# Editing an antibody Fv against a DUF982 protein

Our target is a DUF982 domain-containing protein from Phnomibacter: MRNFTPEDLIAFHYNESSLTDTVAIAEALESSWPLQEKYRVIQDAARSLDRAKTAPRRQSVEAILAYGMAEIDTPTME

Our starting Fv, with each chain numbered sequentially: VH: EVQLEQSGAELMKPGASVKISCKATGYSITKSYMEWIKQRPGHSLEWIGEIAPSDGSTYYNEKVKGKVTFTADASSNTAYMQLSSLTSEDSAVYYCARGLNPFGYWGQGTTLTVSS VL: DIELTQSPATLSVTPGDSVSLSCRASQSVSQQLHWYQQKSHESPRLLIKYASLLQSGIPSRFSGSGSGTDFTLSINSVETEDFGVYFCQQGFDLPYTFGGGTKLDIK

Predicted structure:
Amino acid sequence: MRNFTPEDLIAFHYNESSLTDTVAIAEALESSWPLQEKYRVIQDAARSLDRAKTAPRRQSVEAILAYGMAEIDTPTME
Amino acid sequence: EVQLEQSGAELMKPGASVKISCKATGYSITKSYMEWIKQRPGHSLEWIGEIAPSDGSTYYNEKVKGKVTFTADASSNTAYMQLSSLTSEDSAVYYCARGLNPFGYWGQGTTLTVSS
Amino acid sequence: DIELTQSPATLSVTPGDSVSLSCRASQSVSQQLHWYQQKSHESPRLLIKYASLLQSGIPSRFSGSGSGTDFTLSINSVETEDFGVYFCQQGFDLPYTFGGGTKLDIK
């Protein structure tokens, strides 16, 4: 079982993952509640950034990284 | 196998409230989100929102804020959607679906008809 | 909200024809675009996830392509069981939204 980092999930969300990683993350999201929770946090962060459309680019990047780093140490597959 | 079984069709008067149930078998509802989708006759699908039964947290589409309330009961493995202050605009088929998107498992739908 | 525009609204074909259905998003949805089939009096059925990944149990005559704002569902050699309405759905941003649908009819 592969562990997915917050950076892996962010890349998945923005279509920046390899085909192999995309398939693996898609499958894991179907079967792992902890991964679903983490991905929802990323969706919420992305939506919050969109609402702050006048926000500086640095703040947008920092907000995404803060979510990713604070949220995900080790995803669990169940 | 995963199945979502919804409560039966409802015929309601304007101003009333109704509660639609969605009973899951084949998995625990605390291991996923539960999604709710509306479909008016001849219209597309409209995502209403979701509940995380594990902690009761909810997200509602702004278009239905104040109209809809989600709840869940882990002991019966059942999610609920309540609609209040019914109008003819609420006449639709309502689906539950297992989250997260994409929606791979759907209930059979509950037809709600609101008429005077 | 992200709007999804499907075209054509209706497509009339003979079994054996190959068809393509279009879904266009009002802003980029990355690859977070999914396709469903709905037959009369039935719940929607997931066909394609993440633009191009075939759902388990779906015949290989269905395929998907696209990214960003422009997506296509293709059916190679339509069968009679394929007639119904096809919806796209974006999962990129909340609220999730659906397209208006393309009805696939027998000619």

All structures and binding effects here were estimated by computation, and none was tested by experiment.

## 1. H:L100D

Let's begin in the heavy chain; binder residues carry H: or L:, and target residues no prefix. H:L100D replaced a CDR-H3 leucine that rested against Q36 and Y39. The variant ranked lower than the starting design, our baseline. Aspartate formed a salt bridge with R40, but that apparently did not repay the lost packing.

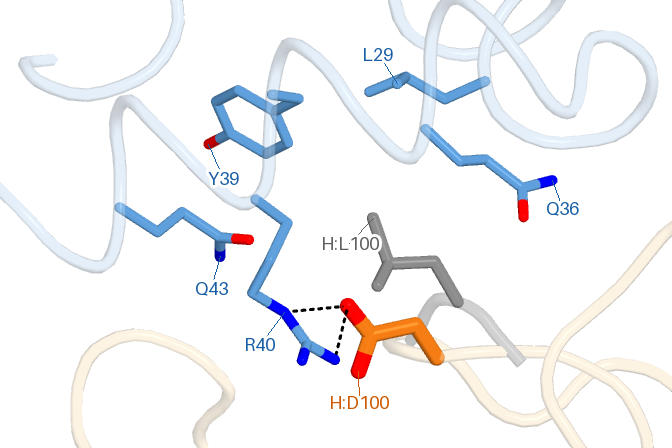
H:L100D near Q36, Y39 and R40, with the old side chain gray, the new one orange and target residues blue. Throughout, dashed lines are the polar contacts of just the one model drawn; the text goes by what most predictions agree on, which may be fewer bonds.

## 2. H:S32E + L:L94F

Next came a pair. H:S32 in CDR-H1 grazed W33 and Q36, while L:L94 in CDR-L3 lay against R40 and R47. Together, the edits ranked lower. The complex could not be modeled reliably, so contacts cannot tell us whether the charge, the ring or both were responsible.

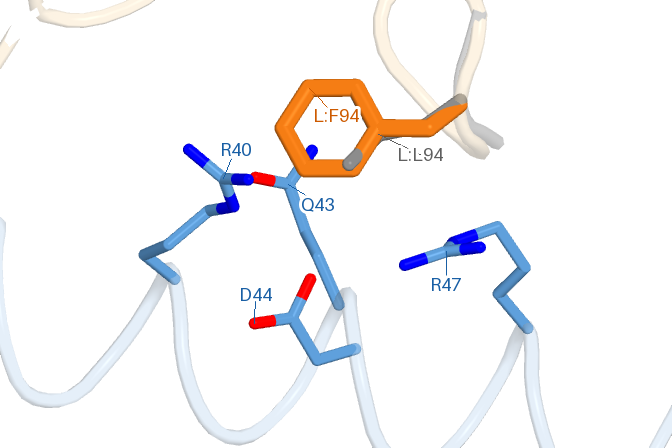
L:L94F laid onto the baseline's pose, near R40, Q43, D44 and R47.

## 3. H:R98K

H:R98K swapped one positive residue for another in CDR-H3, where arginine hydrogen-bonded to the backbone of E30. The ranking hardly moved, and the baseline stayed. Lysine made the same bond, suggesting that either donor would do.

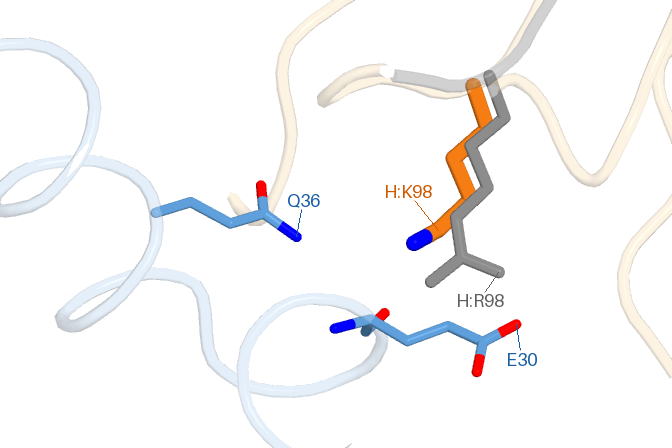
H:R98K beside E30 and Q36.

## 4. H:S32D

Back in CDR-H1, H:S32D put an acid in place of the serine that brushed W33 and Q36. This variant ranked far lower, and no dependable binding arrangement emerged. Such light contacts don't explain the drop, although both variants with an acid here lost ground, so negative charge may have been poorly tolerated.

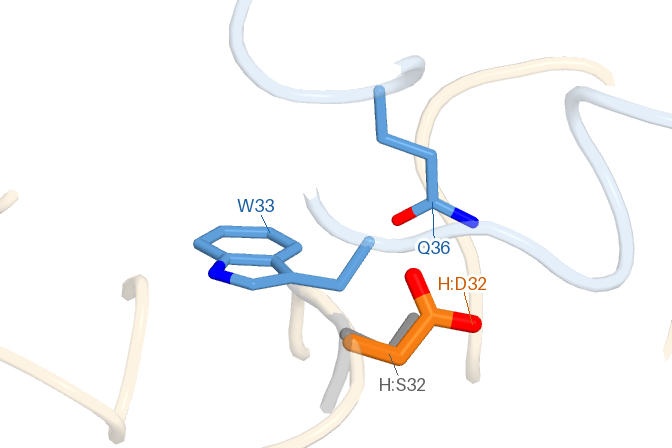
H:S32D laid onto the baseline's pose, beside W33 and Q36.

## 5. H:D55S

What about removing a charge? H:D55, in CDR-H2, had no lasting contact with the target. With serine there, the variant ranked about level and was not kept. Serine found no partner either, so the position probably mattered little to the interface.

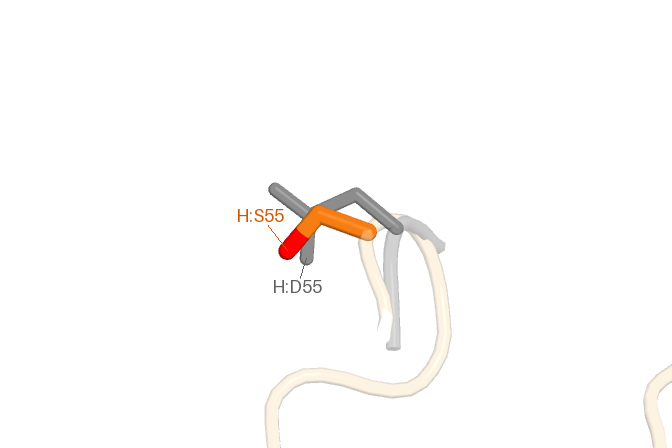
H:D55S, with no target residue near enough to draw.

## 6. H:Y33A + L:Y96N

Here two tyrosines gave way to smaller residues. H:Y33 in CDR-H1 nestled against W33, Q36 and R40, while L:Y96 in CDR-L3 just reached Q43. The pair ranked lower.

Neither replacement held a steady contact. H:S32 gained a hydrogen bond to Q36, but H:L100 lost its contact with Y39. Losing the H:Y33 ring was a plausible cost, though neither edit was tried alone.

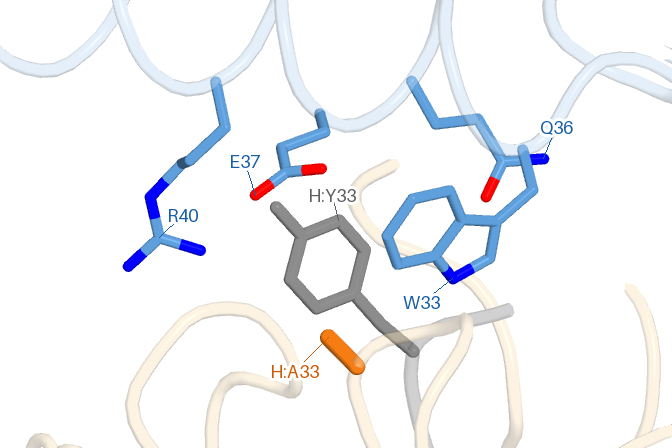
H:Y33A facing W33, Q36, E37 and R40.

## 7. L:G91Y

L:G91Y added a ring to CDR-L3, where glycine hydrogen-bonded to Q43 through its backbone. It ranked lower than the baseline.

Yet tyrosine kept that bond, leaned on Q43 and hydrogen-bonded to R40. Meanwhile, H:L100 traded Y39 for W33. Perhaps the bulk disturbed the neighboring fit; added contacts did not guarantee a higher rank.

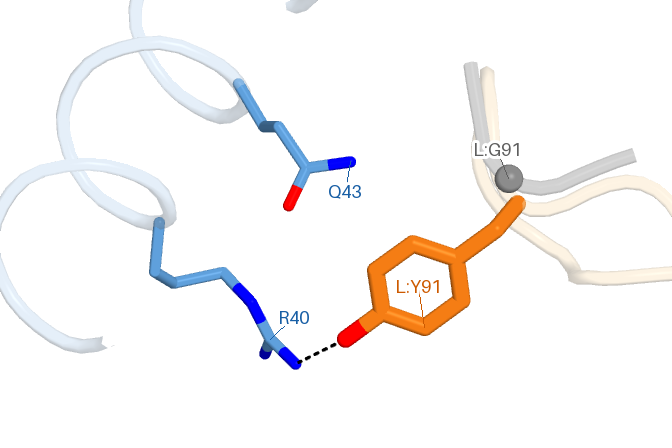
L:G91Y beside R40 and Q43.

## 8. L:L94K

L:L94K placed a positive charge where leucine had touched R40 and R47. The result was roughly a tie, leaving the baseline unchanged.

Lysine sat near the like-charged R40, while its backbone hydrogen-bonded to R51. Elsewhere, H:E35 gained a salt bridge to R40, the H:G99 backbone bonded to R40, and H:Y59 bonded to R47, but H:L100 left Y39. Gains and costs may have canceled.

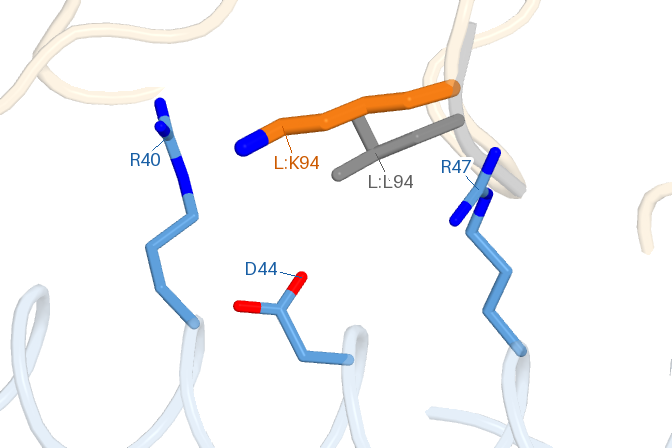
L:L94K among R40, D44 and R47.

## 9. L:Q32I

Now to CDR-L1. L:Q32I removed a glutamine that hydrogen-bonded to Y39 and the backbone of F12. This variant ranked higher and became the baseline.

Isoleucine gave up those bonds and settled against the target's H13. Why might that help? Polar groups must shed water to bond across an interface, so their net benefit can be small. Nonpolar packing probably paid better here.

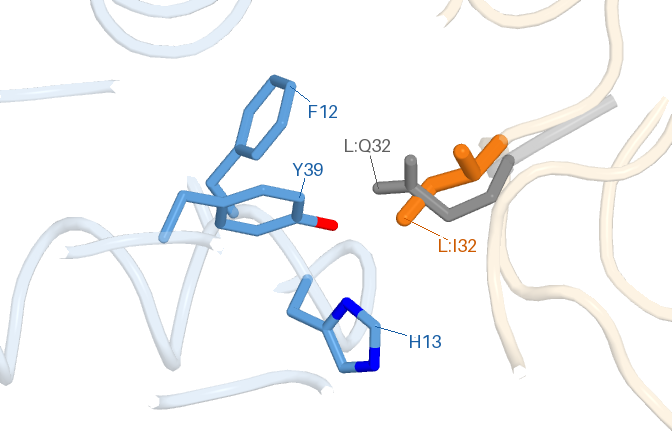
L:Q32I beside target residues F12, H13 and Y39.

## 10. L:S30I

L:S30I brought another isoleucine into that loop. The serine touched Y14 and hydrogen-bonded to the target backbone at H13 and N15. The variant ranked far lower, with no trustworthy placement on the target. A small hydroxyl side chain likely suited this spot, whereas isoleucine was bulkier and had no polar group to offer.

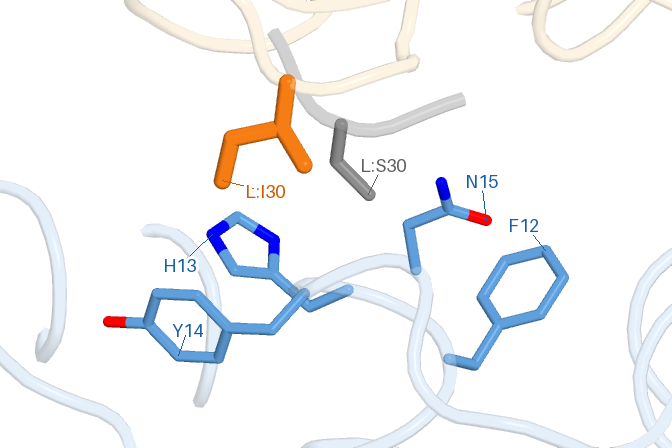
L:S30I near target residues H13, Y14 and N15.

## 11. H:K31E + L:I32Q

This pair reversed the charge of H:K31, which skimmed W33 and Q36 from CDR-H1, and restored glutamine where L:I32 met the target's H13. It ranked lower.

Glutamate remained just as peripheral, and glutamine recovered its bonds to Y39 and the F12 backbone. Given variant 9, losing isoleucine was the likely cost; the effect of H:K31E remained unresolved.

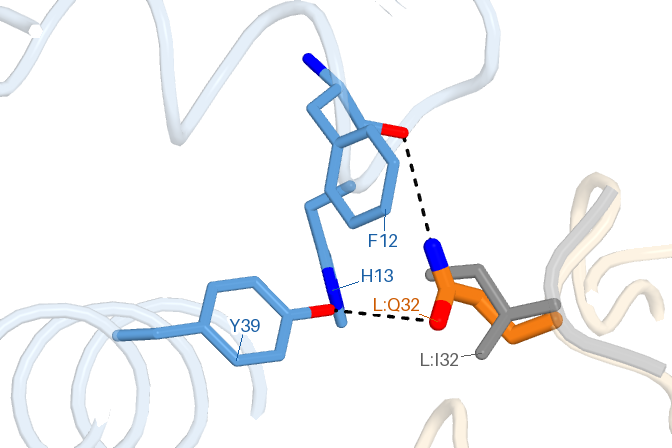
L:I32Q beside target residues F12, H13 and Y39.

## 12. H:T30M + L:I32N

Here methionine replaced H:T30, at the edge of W33 in CDR-H1, and asparagine replaced the isoleucine against the target's H13. The combination ranked far lower.

The Fv adopted a different pose, with H:M30 grazing R40 and L:N32 hydrogen-bonding to N15. That fitted a preference for nonpolar packing at L:32, but the edits could not be separated.

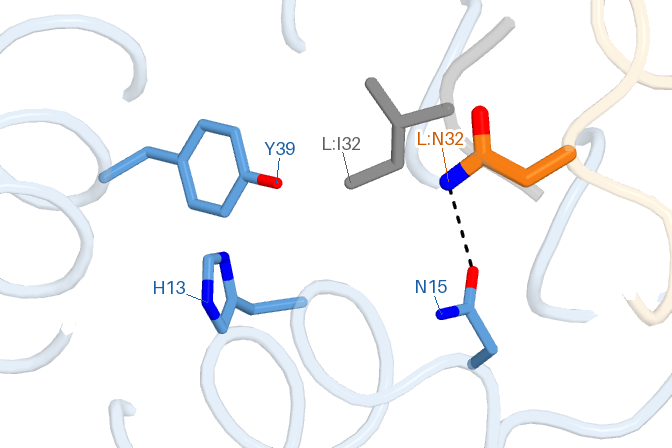
L:I32N with target residues H13, N15 and Y39.

## 13. L:Y96E

In this baseline, L:Y96 in CDR-L3 hydrogen-bonded to Q43. With glutamate in its place, the variant ranked far lower. The modeled complex was too uncertain to read contacts from. Both variants lacking this tyrosine fell, so its ring and hydroxyl may have mattered, and the new charge may have added a penalty.

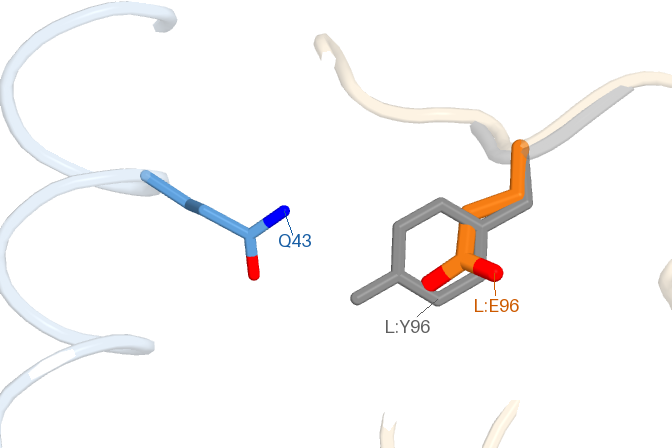
L:Y96E laid onto the baseline's pose, beside Q43.

## 14. L:Q31F + L:L94K

L:Q31 in CDR-L1 touched N15 and hydrogen-bonded to the backbones of F12 and N15, while L:L94 lay against R47. Replacing them with phenylalanine and lysine gave a variant that ranked higher, and both edits joined the baseline.

The ring fitted against F12, N15 and T22, and the lysine's backbone bonded to R47. Since L:L94K alone had tied on an earlier baseline, aromatic packing was the likelier source of the gain, though the edits may have cooperated.

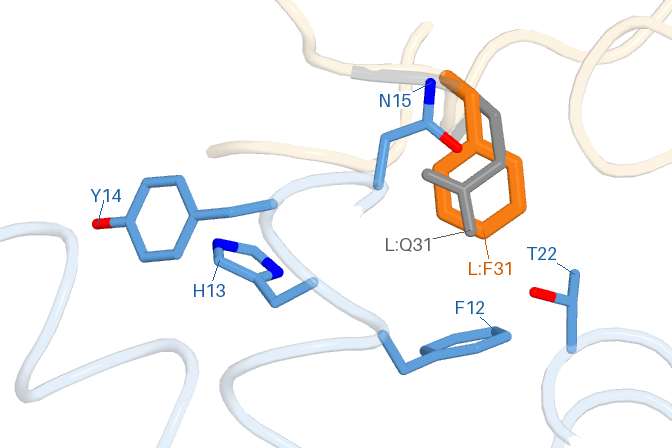
L:Q31F among F12, N15 and T22.

## 15. H:P102Y

H:P102Y replaced a CDR-H3 proline that made no steady contact with the target. It ranked higher and was carried forward.

Tyrosine itself only brushed E30. However, H:L100 gained packing with L29 and a backbone hydrogen bond to R40, and L:K94 settled against R40, while H:Y33 lost Q36. The benefit may have been indirect, with the loop adjusting once proline's constraint was gone.

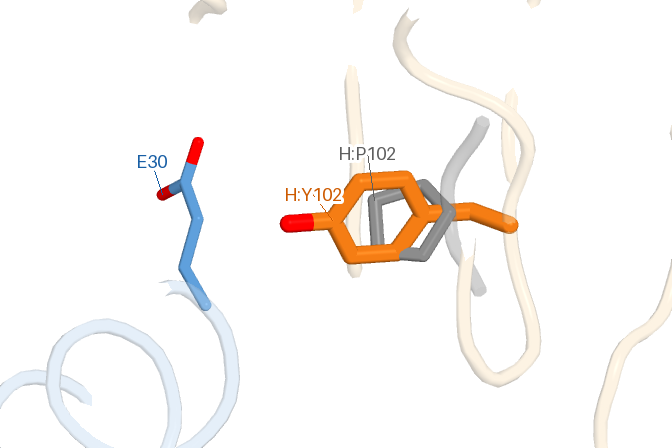
H:P102Y near E30.

## What the target wanted

The best design carried L:Q32I + L:Q31F + L:L94K + H:P102Y and ranked far higher than the start, with a confidently predicted interface.

Here is its sequence: VH: EVQLEQSGAELMKPGASVKISCKATGYSITKSYMEWIKQRPGHSLEWIGEIAPSDGSTYYNEKVKGKVTFTADASSNTAYMQLSSLTSEDSAVYYCARGLNYFGYWGQGTTLTVSS VL: DIELTQSPATLSVTPGDSVSLSCRASQSVSFILHWYQQKSHESPRLLIKYASLLQSGIPSRFSGSGSGTDFTLSINSVETEDFGVYFCQQGFDKPYTFGGGTKLDIK

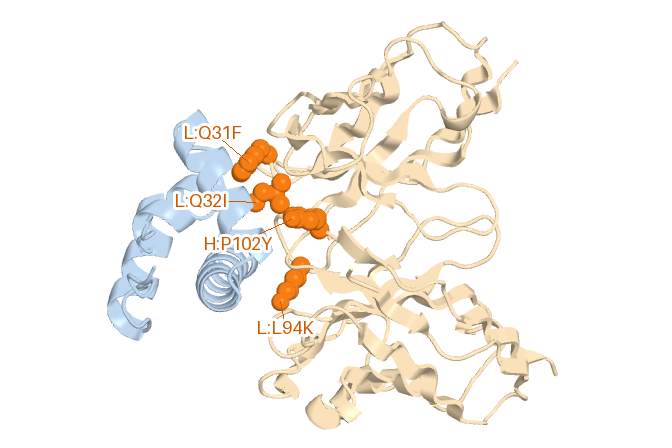
The final complex, with the target pale blue, the binder pale orange and side chains that differ from the start as orange spheres.

So what should you take home? Around the target's F12 to N15 stretch, the predictions favored an aromatic ring at L:31 and a branched nonpolar residue at L:32, alongside L:Y50 and L:F92, while keeping a small hydrogen-bonding serine at L:30.

Along the helical surface from L29 to Q43, they favored retaining the packing of H:Y33 and H:L100, a glycine at L:91 and a tyrosine at L:96. Modeled salt bridges completed the interface: H:E50 with R40, L:K49 with E30, L:D93 with R47 and R51, and L:K94 with D44. Of those positions, only L:94 was varied.

The predictions disfavored acids at H:32, H:100 and L:96, bulk at L:30 and L:91, and polar amides at L:32. Trading hydrogen bonds for packing was favored at L:32 and disfavored just two residues away, so judge that trade one position at a time.